# Antibody variants against a DUF2635 protein

An arginine, the second of an adjacent pair on a helix, marks this site on a DUF2635 domain-containing protein from Pseudomonadota.

Target: MAKTMYVKPGEGRVVPDPERGDELPANGRTVPRNVYWRRRVAALDVIECDPPAVVPAAASVVTPAKTVTPVTGDTDNKGAQ

Starting antibody Fv: VH: QVQLQQSGPRLVRPSQTLSLTCAISGDSVSNSSFILSWIRQSPSRGLEWLGRTYWDDELENDYAVSVKSRITVNPDTSRNQFTLQLNSVTPEDTALYYCARQPYDTLIDGDGPFEYWGQGTLVTVSS VL: QSALTQPASVSGSPGQSITISCTGTSSDIGLFNDVNWYQQHPDKAPKVLLYEVSKRPSGVSSRFSGSKSGNTASLTISGLQAEDQADYHCSSLAINDEIVFGGGTKLTVL

In silico complex, binder last:
């Protein structure tokens, strides 16, 4: 129930976030794995991907953050719950 | 062919736990193609969905916010049934209680309508 | 208080058409097409009439039809018959994955 996933909009898509009252940002957002978001993944309105890499403040010189290429989400909407 | 048969007490005292059982015939309680729910009906609130149990890789339970702190729904695969426990009842919990079953499509996580219903159990909460 | 608002009662004469509305917030009914209608005769469990807004299960008369626009779903019963006298309930999938119901509508056939 408190499960989450990271999603970004499909190319050229404007995707509402009804619980926040805004739109999904281009770089994506962590959202709940509820029916709304799972159906957006199945329809290819959003792409499930890895969240952007977090650069630790203490390690930013030693381990520079790579640009995380989001994994194109497989829209096989199997029970992530 | 599928039937849901309810049992349980019809009178419960305030502060006690309401416990109801729904026995399934013609199919397994563990059939992952279906969601098993408890729903109640009262004149003042109409139909209220209370919670459900289903399998999606693991056993899952979802509960309505209004009762979430007091409710438990459990399958019992050895007896092919599922139960409702509602703790700390008050007279506002007086209602006609139903068990019901709806389809579950794990590929799109879609819910169908409640196609099968138990016969209903009128539970009165009173001292 | 029910999450979905239905008229408390509706009446019609045999042969007429009537419509029962079901309205809620965007969060409760506006996001999905998982809107169902149930018919309930006295002392009986509810029975599915429509699912996914407008789909009829096998054995349900084509006199029952449904639609949804924005946050309002509607059940229309055409060619009203005495046996249609019953309570009618709508339900919807809400944003938090709960199932929410309307308060119910008593249909009287005059």

Every structure and outcome here is a model's prediction, untested by experiment. Antibody residues are labelled heavy or light and numbered sequentially along each chain; all others belong to the target. The start, our first running best, has no reliable pose, so its contacts are unknown.

## Trial 1

Q: What follows from heavy D109S in CDR-H3 and light L31D in CDR-L1, which remove one acid and add another?

A: The pair is predicted to be neutral and is not kept. Heavy Ser109 rests against Arg38, while light Asp31 finds no lasting partner.

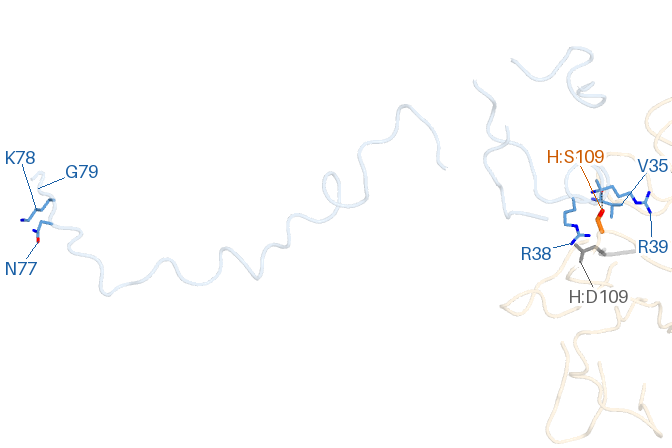
Heavy D109S near target Val35, Arg38 and Arg39, with the old side chain gray, the new orange and target residues blue. Each close-up shows one of several predicted models, with close polar atoms joined by dashes; a bond that most other predictions lack is treated as absent in the text.

## Trial 2

Q: Heavy I108V trims CDR-H3, and light L31K adds positive charge to CDR-L1. How does binding respond?

A: Computed binding goes down, with no dependable structure to explain why.

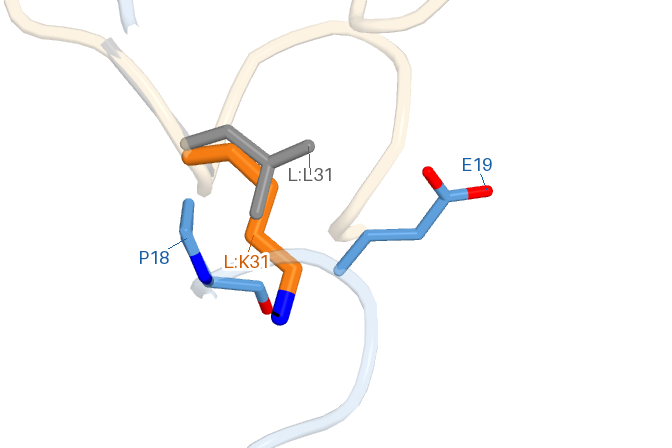
Light L31K with target Pro18 and Glu19.

## Trial 3

Q: What if CDR-H3 gains aromatic rings through heavy L107F/D109F while CDR-L1 loses one through light F32V?

A: Computed binding is about level and the pose stays uncertain. The start remains the running best.

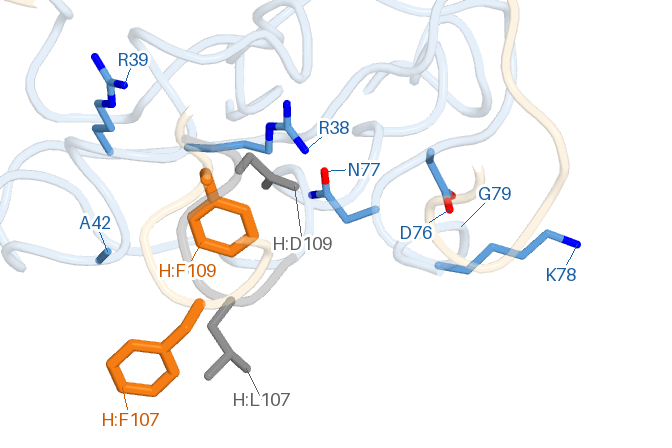
Heavy L107F/D109F with target Arg38, Arg39 and Ala42.

## Trial 4

Q: How do heavy E60S in CDR-H2 and light F32I/I95L in CDR-L1 and CDR-L3 fare together?

A: They are predicted to be deleterious. Losing an acid or a ring may matter, but no trustworthy contacts confirm it.

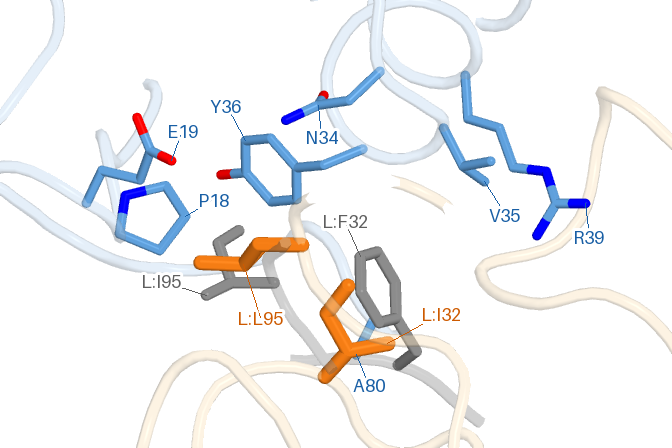
Light F32I/I95L with target Pro18, Glu19, Val35 and Tyr36.

## Trial 5

Q: Heavy N61K adds charge to CDR-H2, and light L31Y adds a ring to CDR-L1. What happens?

A: This variant is less likely to bind, by the model. Its placement is unresolved, as is the cause.

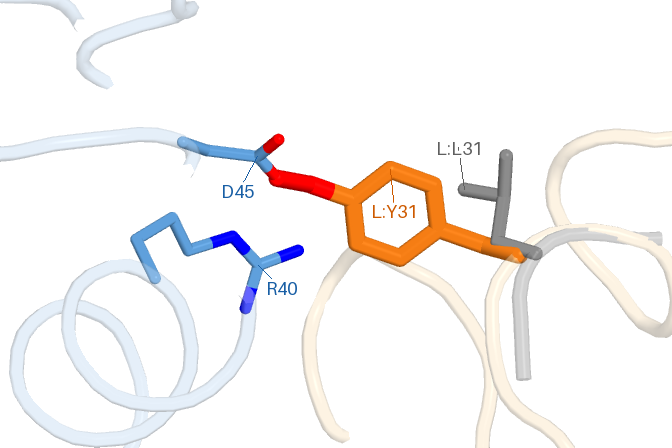
Light L31Y with target Arg40 and Asp45.

## Trial 6

Q: What comes of exchanging aspartates for rings, with heavy D109H in CDR-H3 and light D34Y in CDR-L1?

A: A weaker binder is expected. No pose is reliable, though removing acids plausibly suits an arginine-bearing site poorly.

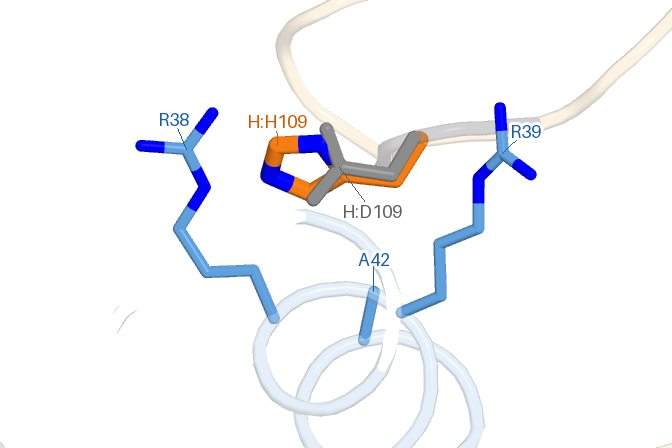
Heavy D109H with target Arg38, Arg39 and Ala42.

## Trial 7

Q: Heavy D56Y puts a ring in CDR-H2, and light I95L moves a side-chain branch in CDR-L3. What results?

A: Computed binding goes up sharply, and both mutations enter the running best. In a now well-defined pose, heavy Tyr56 lies against Arg38, and light Leu95 nestles among Pro18, Glu19 and Tyr36. Either contact could help, though the same leucine does not rescue trial 4.

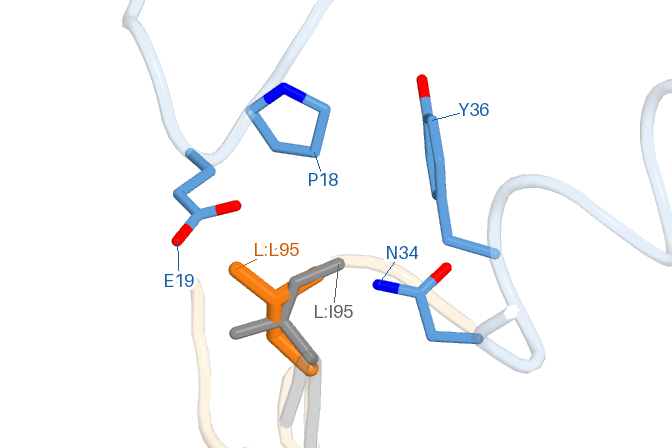
Light I95L with target Pro18, Glu19, Asn34 and Tyr36.

## Trial 8

Q: Heavy Tyr54 (CDR-H2) grazes Arg38, and heavy Gly110 (CDR-H3) grazes Arg39. Light Asp97 (CDR-L3) contacts Asn34 and Val35, hydrogen-bonding to the latter's backbone. What do heavy Y54W/G110W and light D97L do?

A: They are predicted to destabilize the complex severely, and the pose becomes unreliable. Leucine's side chain cannot make that hydrogen bond, and the tryptophans may crowd the arginines.

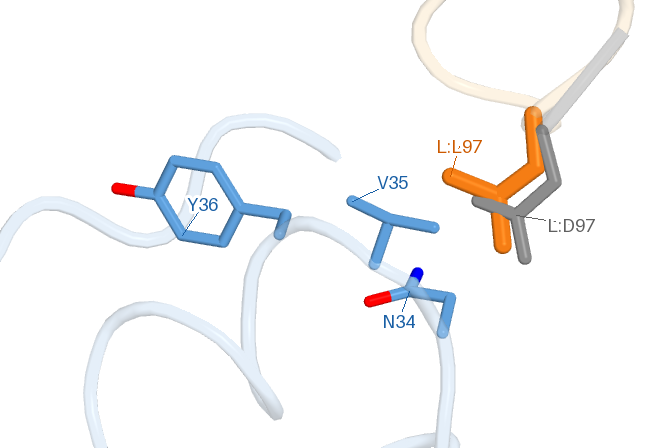
Light D97L with target Asn34, Val35 and Tyr36.

## Trial 9

Q: Heavy Tyr56 leans on Arg38, heavy Gly110 brushes Arg39, and heavy Pro103 (CDR-H3) has no stable contact. How does making them acidic, heavy Y56D/P103D/G110D, turn out?

A: Computed binding falls. The antibody shifts, leaving heavy Asp56 just reaching Met1 and heavy Asp103 unengaged. Heavy Asp110 gains a salt bridge to Arg39, but heavy Asp109 loses its bridge to Arg38, perhaps a poor trade.

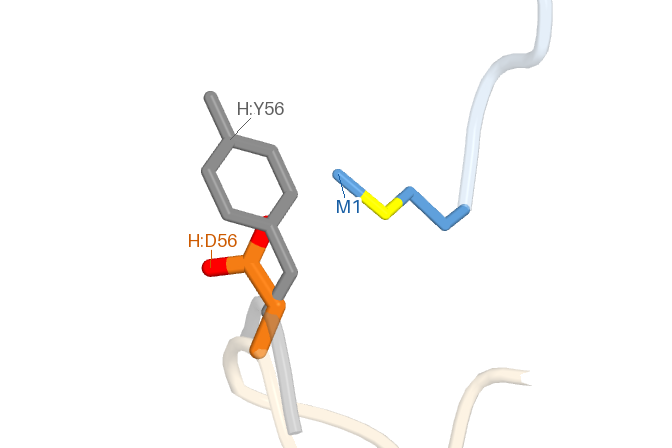
Heavy Y56D with target Met1.

## Trial 10

Q: Light Leu31 sits against Pro18, and light Asp97 holds Asn34 and Val35. What is the effect of light L31I/D97Y?

A: The variant is expected to be a much weaker binder, with no settled pose. As in trial 8, losing the aspartate's hydrogen bond is a plausible cause, though neither trial isolates it.

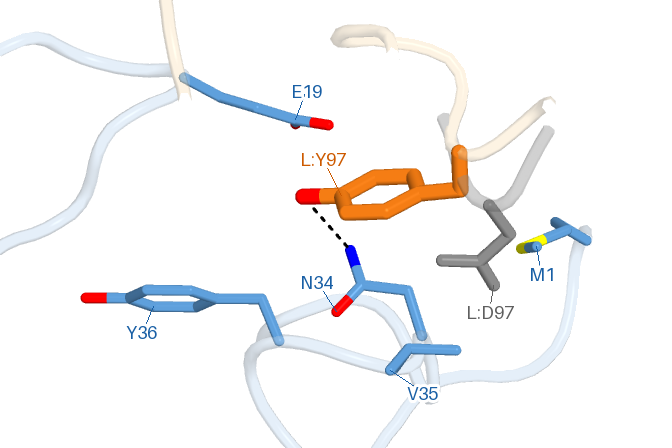
Light D97Y with target Asn34, Val35 and Tyr36.

## Trial 11

Q: Heavy Tyr56 contacts Arg38, while heavy Ile108 skims Arg39 and Ala42. How does heavy Y56D/I108L compare?

A: It is predicted to be deleterious. In a shifted pose, heavy Asp56 only grazes Lys3 and heavy Leu108 only Arg39. Lost ring packing or altered CDR-H3 branching could be responsible.

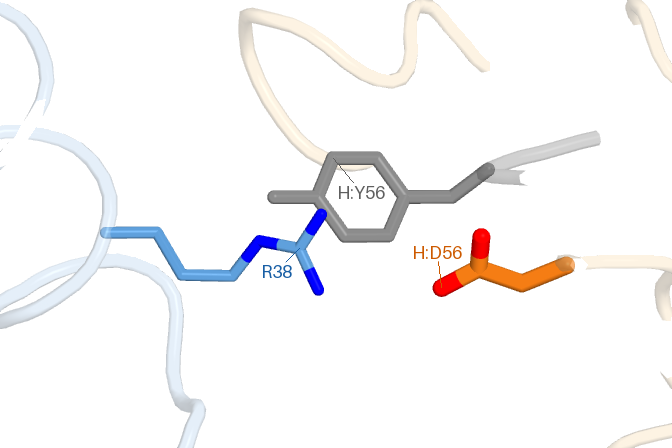
Heavy Y56D with target Arg38.

## Trial 12

Q: Heavy Y56W/I108Y enlarges those same residues, and light D34Y replaces an aspartate salt-bridged to Arg39. What does the model say?

A: Binding becomes far less likely, by the model, and no clear pose survives. Tyrosine cannot keep the salt bridge, a possible factor in trial 6 too, and the extra bulk may not fit.

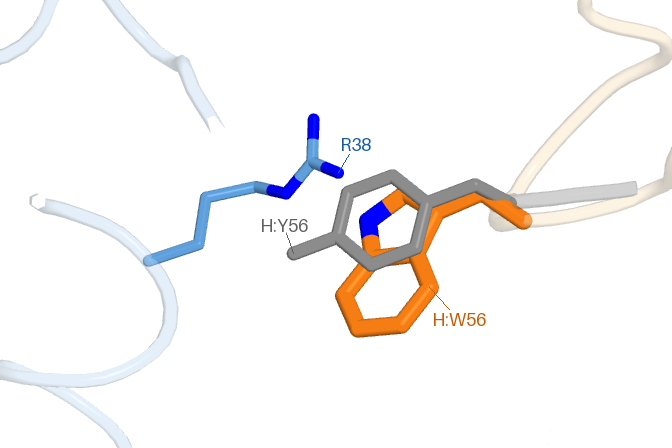
Heavy Y56W with target Arg38.

## Trial 13

Q: Heavy Asn31 (CDR-H1) has no regular partner, and heavy Leu107 lightly touches Ala42. What happens with heavy N31S/L107S?

A: Computed binding goes down. Neither serine engages the target, and the pose moves. The backbone hydrogen bond from heavy Asp109 to Arg39 gives way to ones from heavy Ile108 and Gly110. Heavy Asp109 and light Asp34 also lose their salt bridges, which probably outweighs the gains.

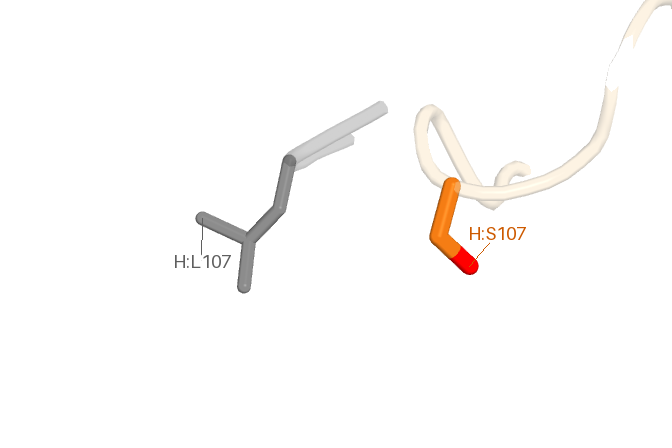
Heavy L107S, with no target residue near enough to draw.

## Trial 14

Q: Heavy Leu36 (CDR-H1) lacks a steady contact, heavy Tyr56 meets Arg38, and heavy Asp111 (CDR-H3) brushes Arg39. What about heavy L36W/Y56D/D111L?

A: The set is predicted to stabilize the complex and joins the running best. Heavy Leu111 grazes Val35 and Arg39, while heavy Trp36 and Asp56 make no lasting contact. Leucine may suit the nonpolar valine, or tryptophan may support the loops. Heavy Tyr56 appears dispensable here, so its loss alone need not explain trials 9 and 11.

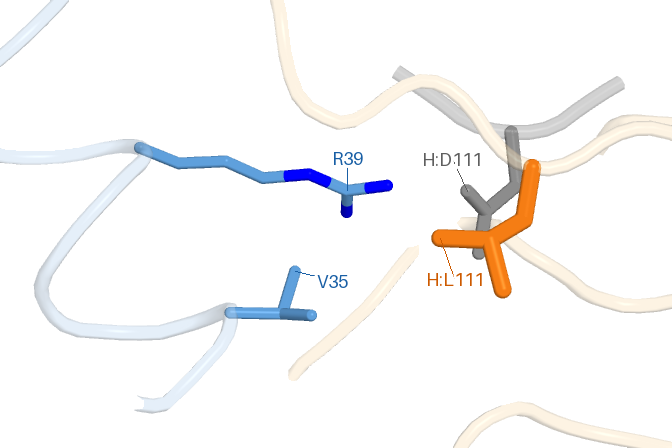
Heavy D111L with target Val35 and Arg39.

## Trial 15

Q: Heavy Leu107 just reaches Ala42, and light Asp28 (CDR-L1) has no persistent contact. How do heavy L107A and light D28N fare?

A: They are predicted to be beneficial, and both are carried forward. Heavy Ala107 still skims Ala42, and light Asn28 stays unengaged. Nearby, light Leu31 gains packing against Tyr36, suggesting an indirect effect on loop shape.

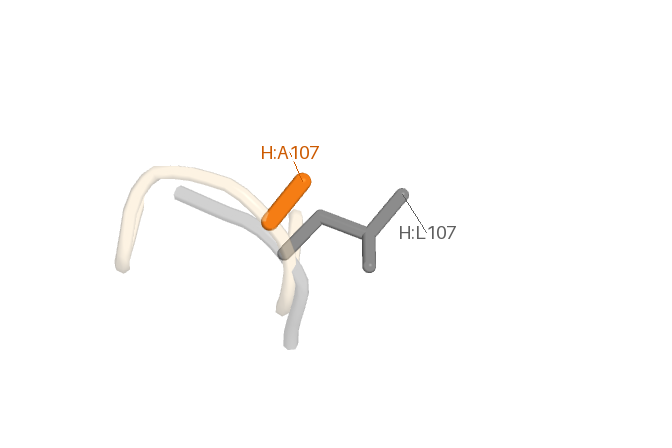
Heavy L107A, with no target residue in drawing range.

## Trial 16

Q: Heavy Leu111 now grazes only Arg39, and light Leu93 (CDR-L3) presses on Val35. What follows heavy L111E and light L93W?

A: Computed binding drops steeply, leaving no credible pose. Tryptophan may be too large beside Val35, and glutamate may be poorly accommodated despite the nearby arginine.

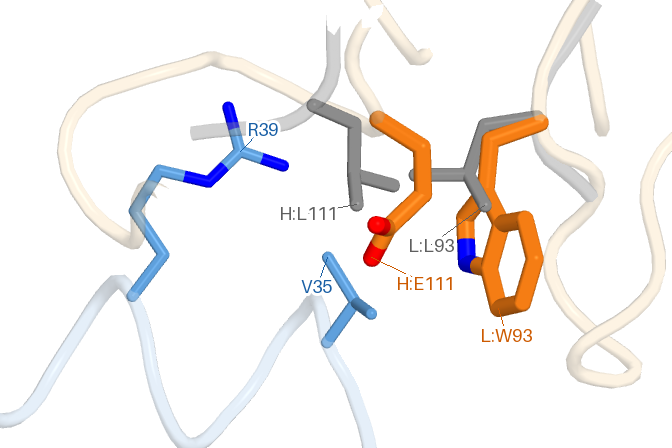
Light L93W and heavy L111E with target Val35 and Arg39.

## Trial 17

Q: Heavy Trp55 (CDR-H2) and light Asn28 lack stable contacts, while heavy Leu111 brushes Arg39. What do heavy W55Y/L111P and light N28D bring?

A: A weaker binder is expected. The pose shifts, and among the new residues only heavy Pro111 touches the target, faintly, at Val35. Light Phe32 gains packing on Val35, but light Leu31 and Leu95 lose theirs on Tyr36, and heavy Asp109 loses its backbone hydrogen bond to Arg39. Proline's rigidity may reshape CDR-H3.

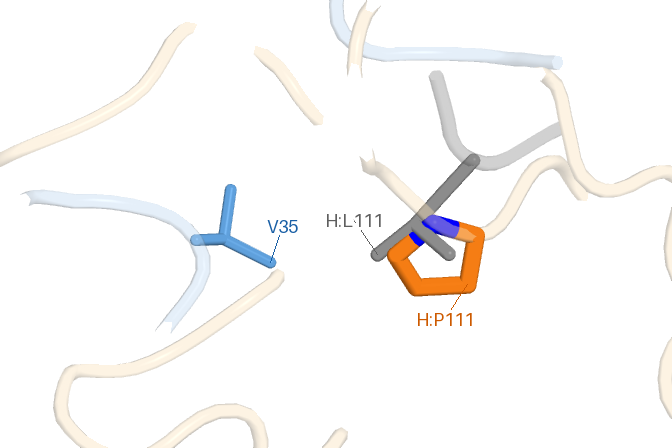
Heavy L111P with target Val35.

## Trial 18

Q: Heavy S32K/L59W/T106H alters CDR-H1, CDR-H2 and CDR-H3 at positions without lasting target contacts. What is the result?

A: The mutations are predicted to be neutral and are not retained. The new side chains also stay unengaged, which likely explains the tolerance.

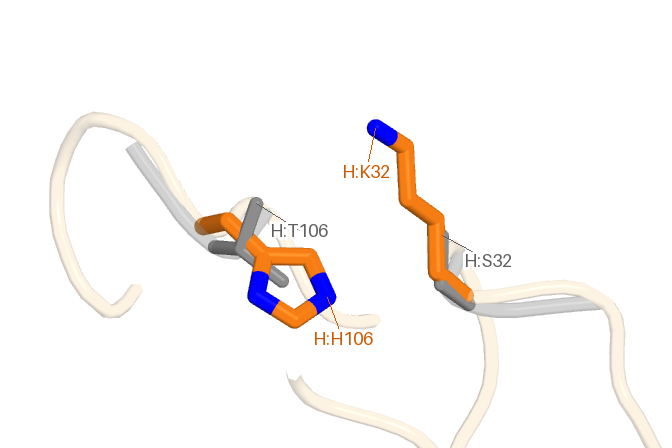
Heavy S32K/T106H, with no target residue close enough to show.

## What the predictions favor

The overall best comes from trial 15 and is expected to be a far stronger binder than the start. It carries heavy L36W/L107A/D111L and light D28N/I95L.

Its sequence: VH: QVQLQQSGPRLVRPSQTLSLTCAISGDSVSNSSFIWSWIRQSPSRGLEWLGRTYWDDELENDYAVSVKSRITVNPDTSRNQFTLQLNSVTPEDTALYYCARQPYDTAIDGLGPFEYWGQGTLVTVSS VL: QSALTQPASVSGSPGQSITISCTGTSSNIGLFNDVNWYQQHPDKAPKVLLYEVSKRPSGVSSRFSGSKSGNTASLTISGLQAEDQADYHCSSLALNDEIVFGGGTKLTVL

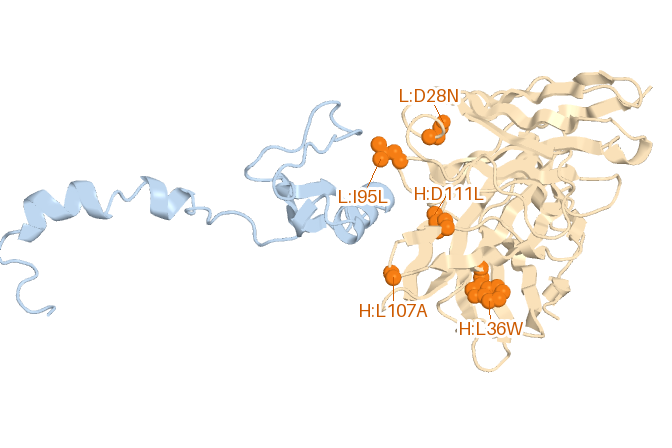
The whole final complex, target pale blue and binder pale orange, with side chains that differ from the start as orange spheres.

The predictions favor acids facing the target's basic residues: light Asp34 with Arg39, heavy Glu60 with Lys3, and heavy Asp109 with Arg38, its backbone also bonding to Arg39. Light Asp97 rests on Asn34 and Val35 and hydrogen-bonds to the Val35 backbone.

They also favor nonpolar light-chain packing: light Leu31 on Pro18 and Tyr36, light Phe32 on Tyr36, light Leu93 on Val35, and light Leu95 on Pro18, Glu19 and Tyr36. At the margin, the best design uses alanine at heavy 107 and leucine at heavy 111.

The model disfavors variants that lose the acid at light 34 or 97, put tryptophan at light 93, or shift the pose away from the arginine salt bridges. Because every trial combines mutations, each single-position preference remains an inference.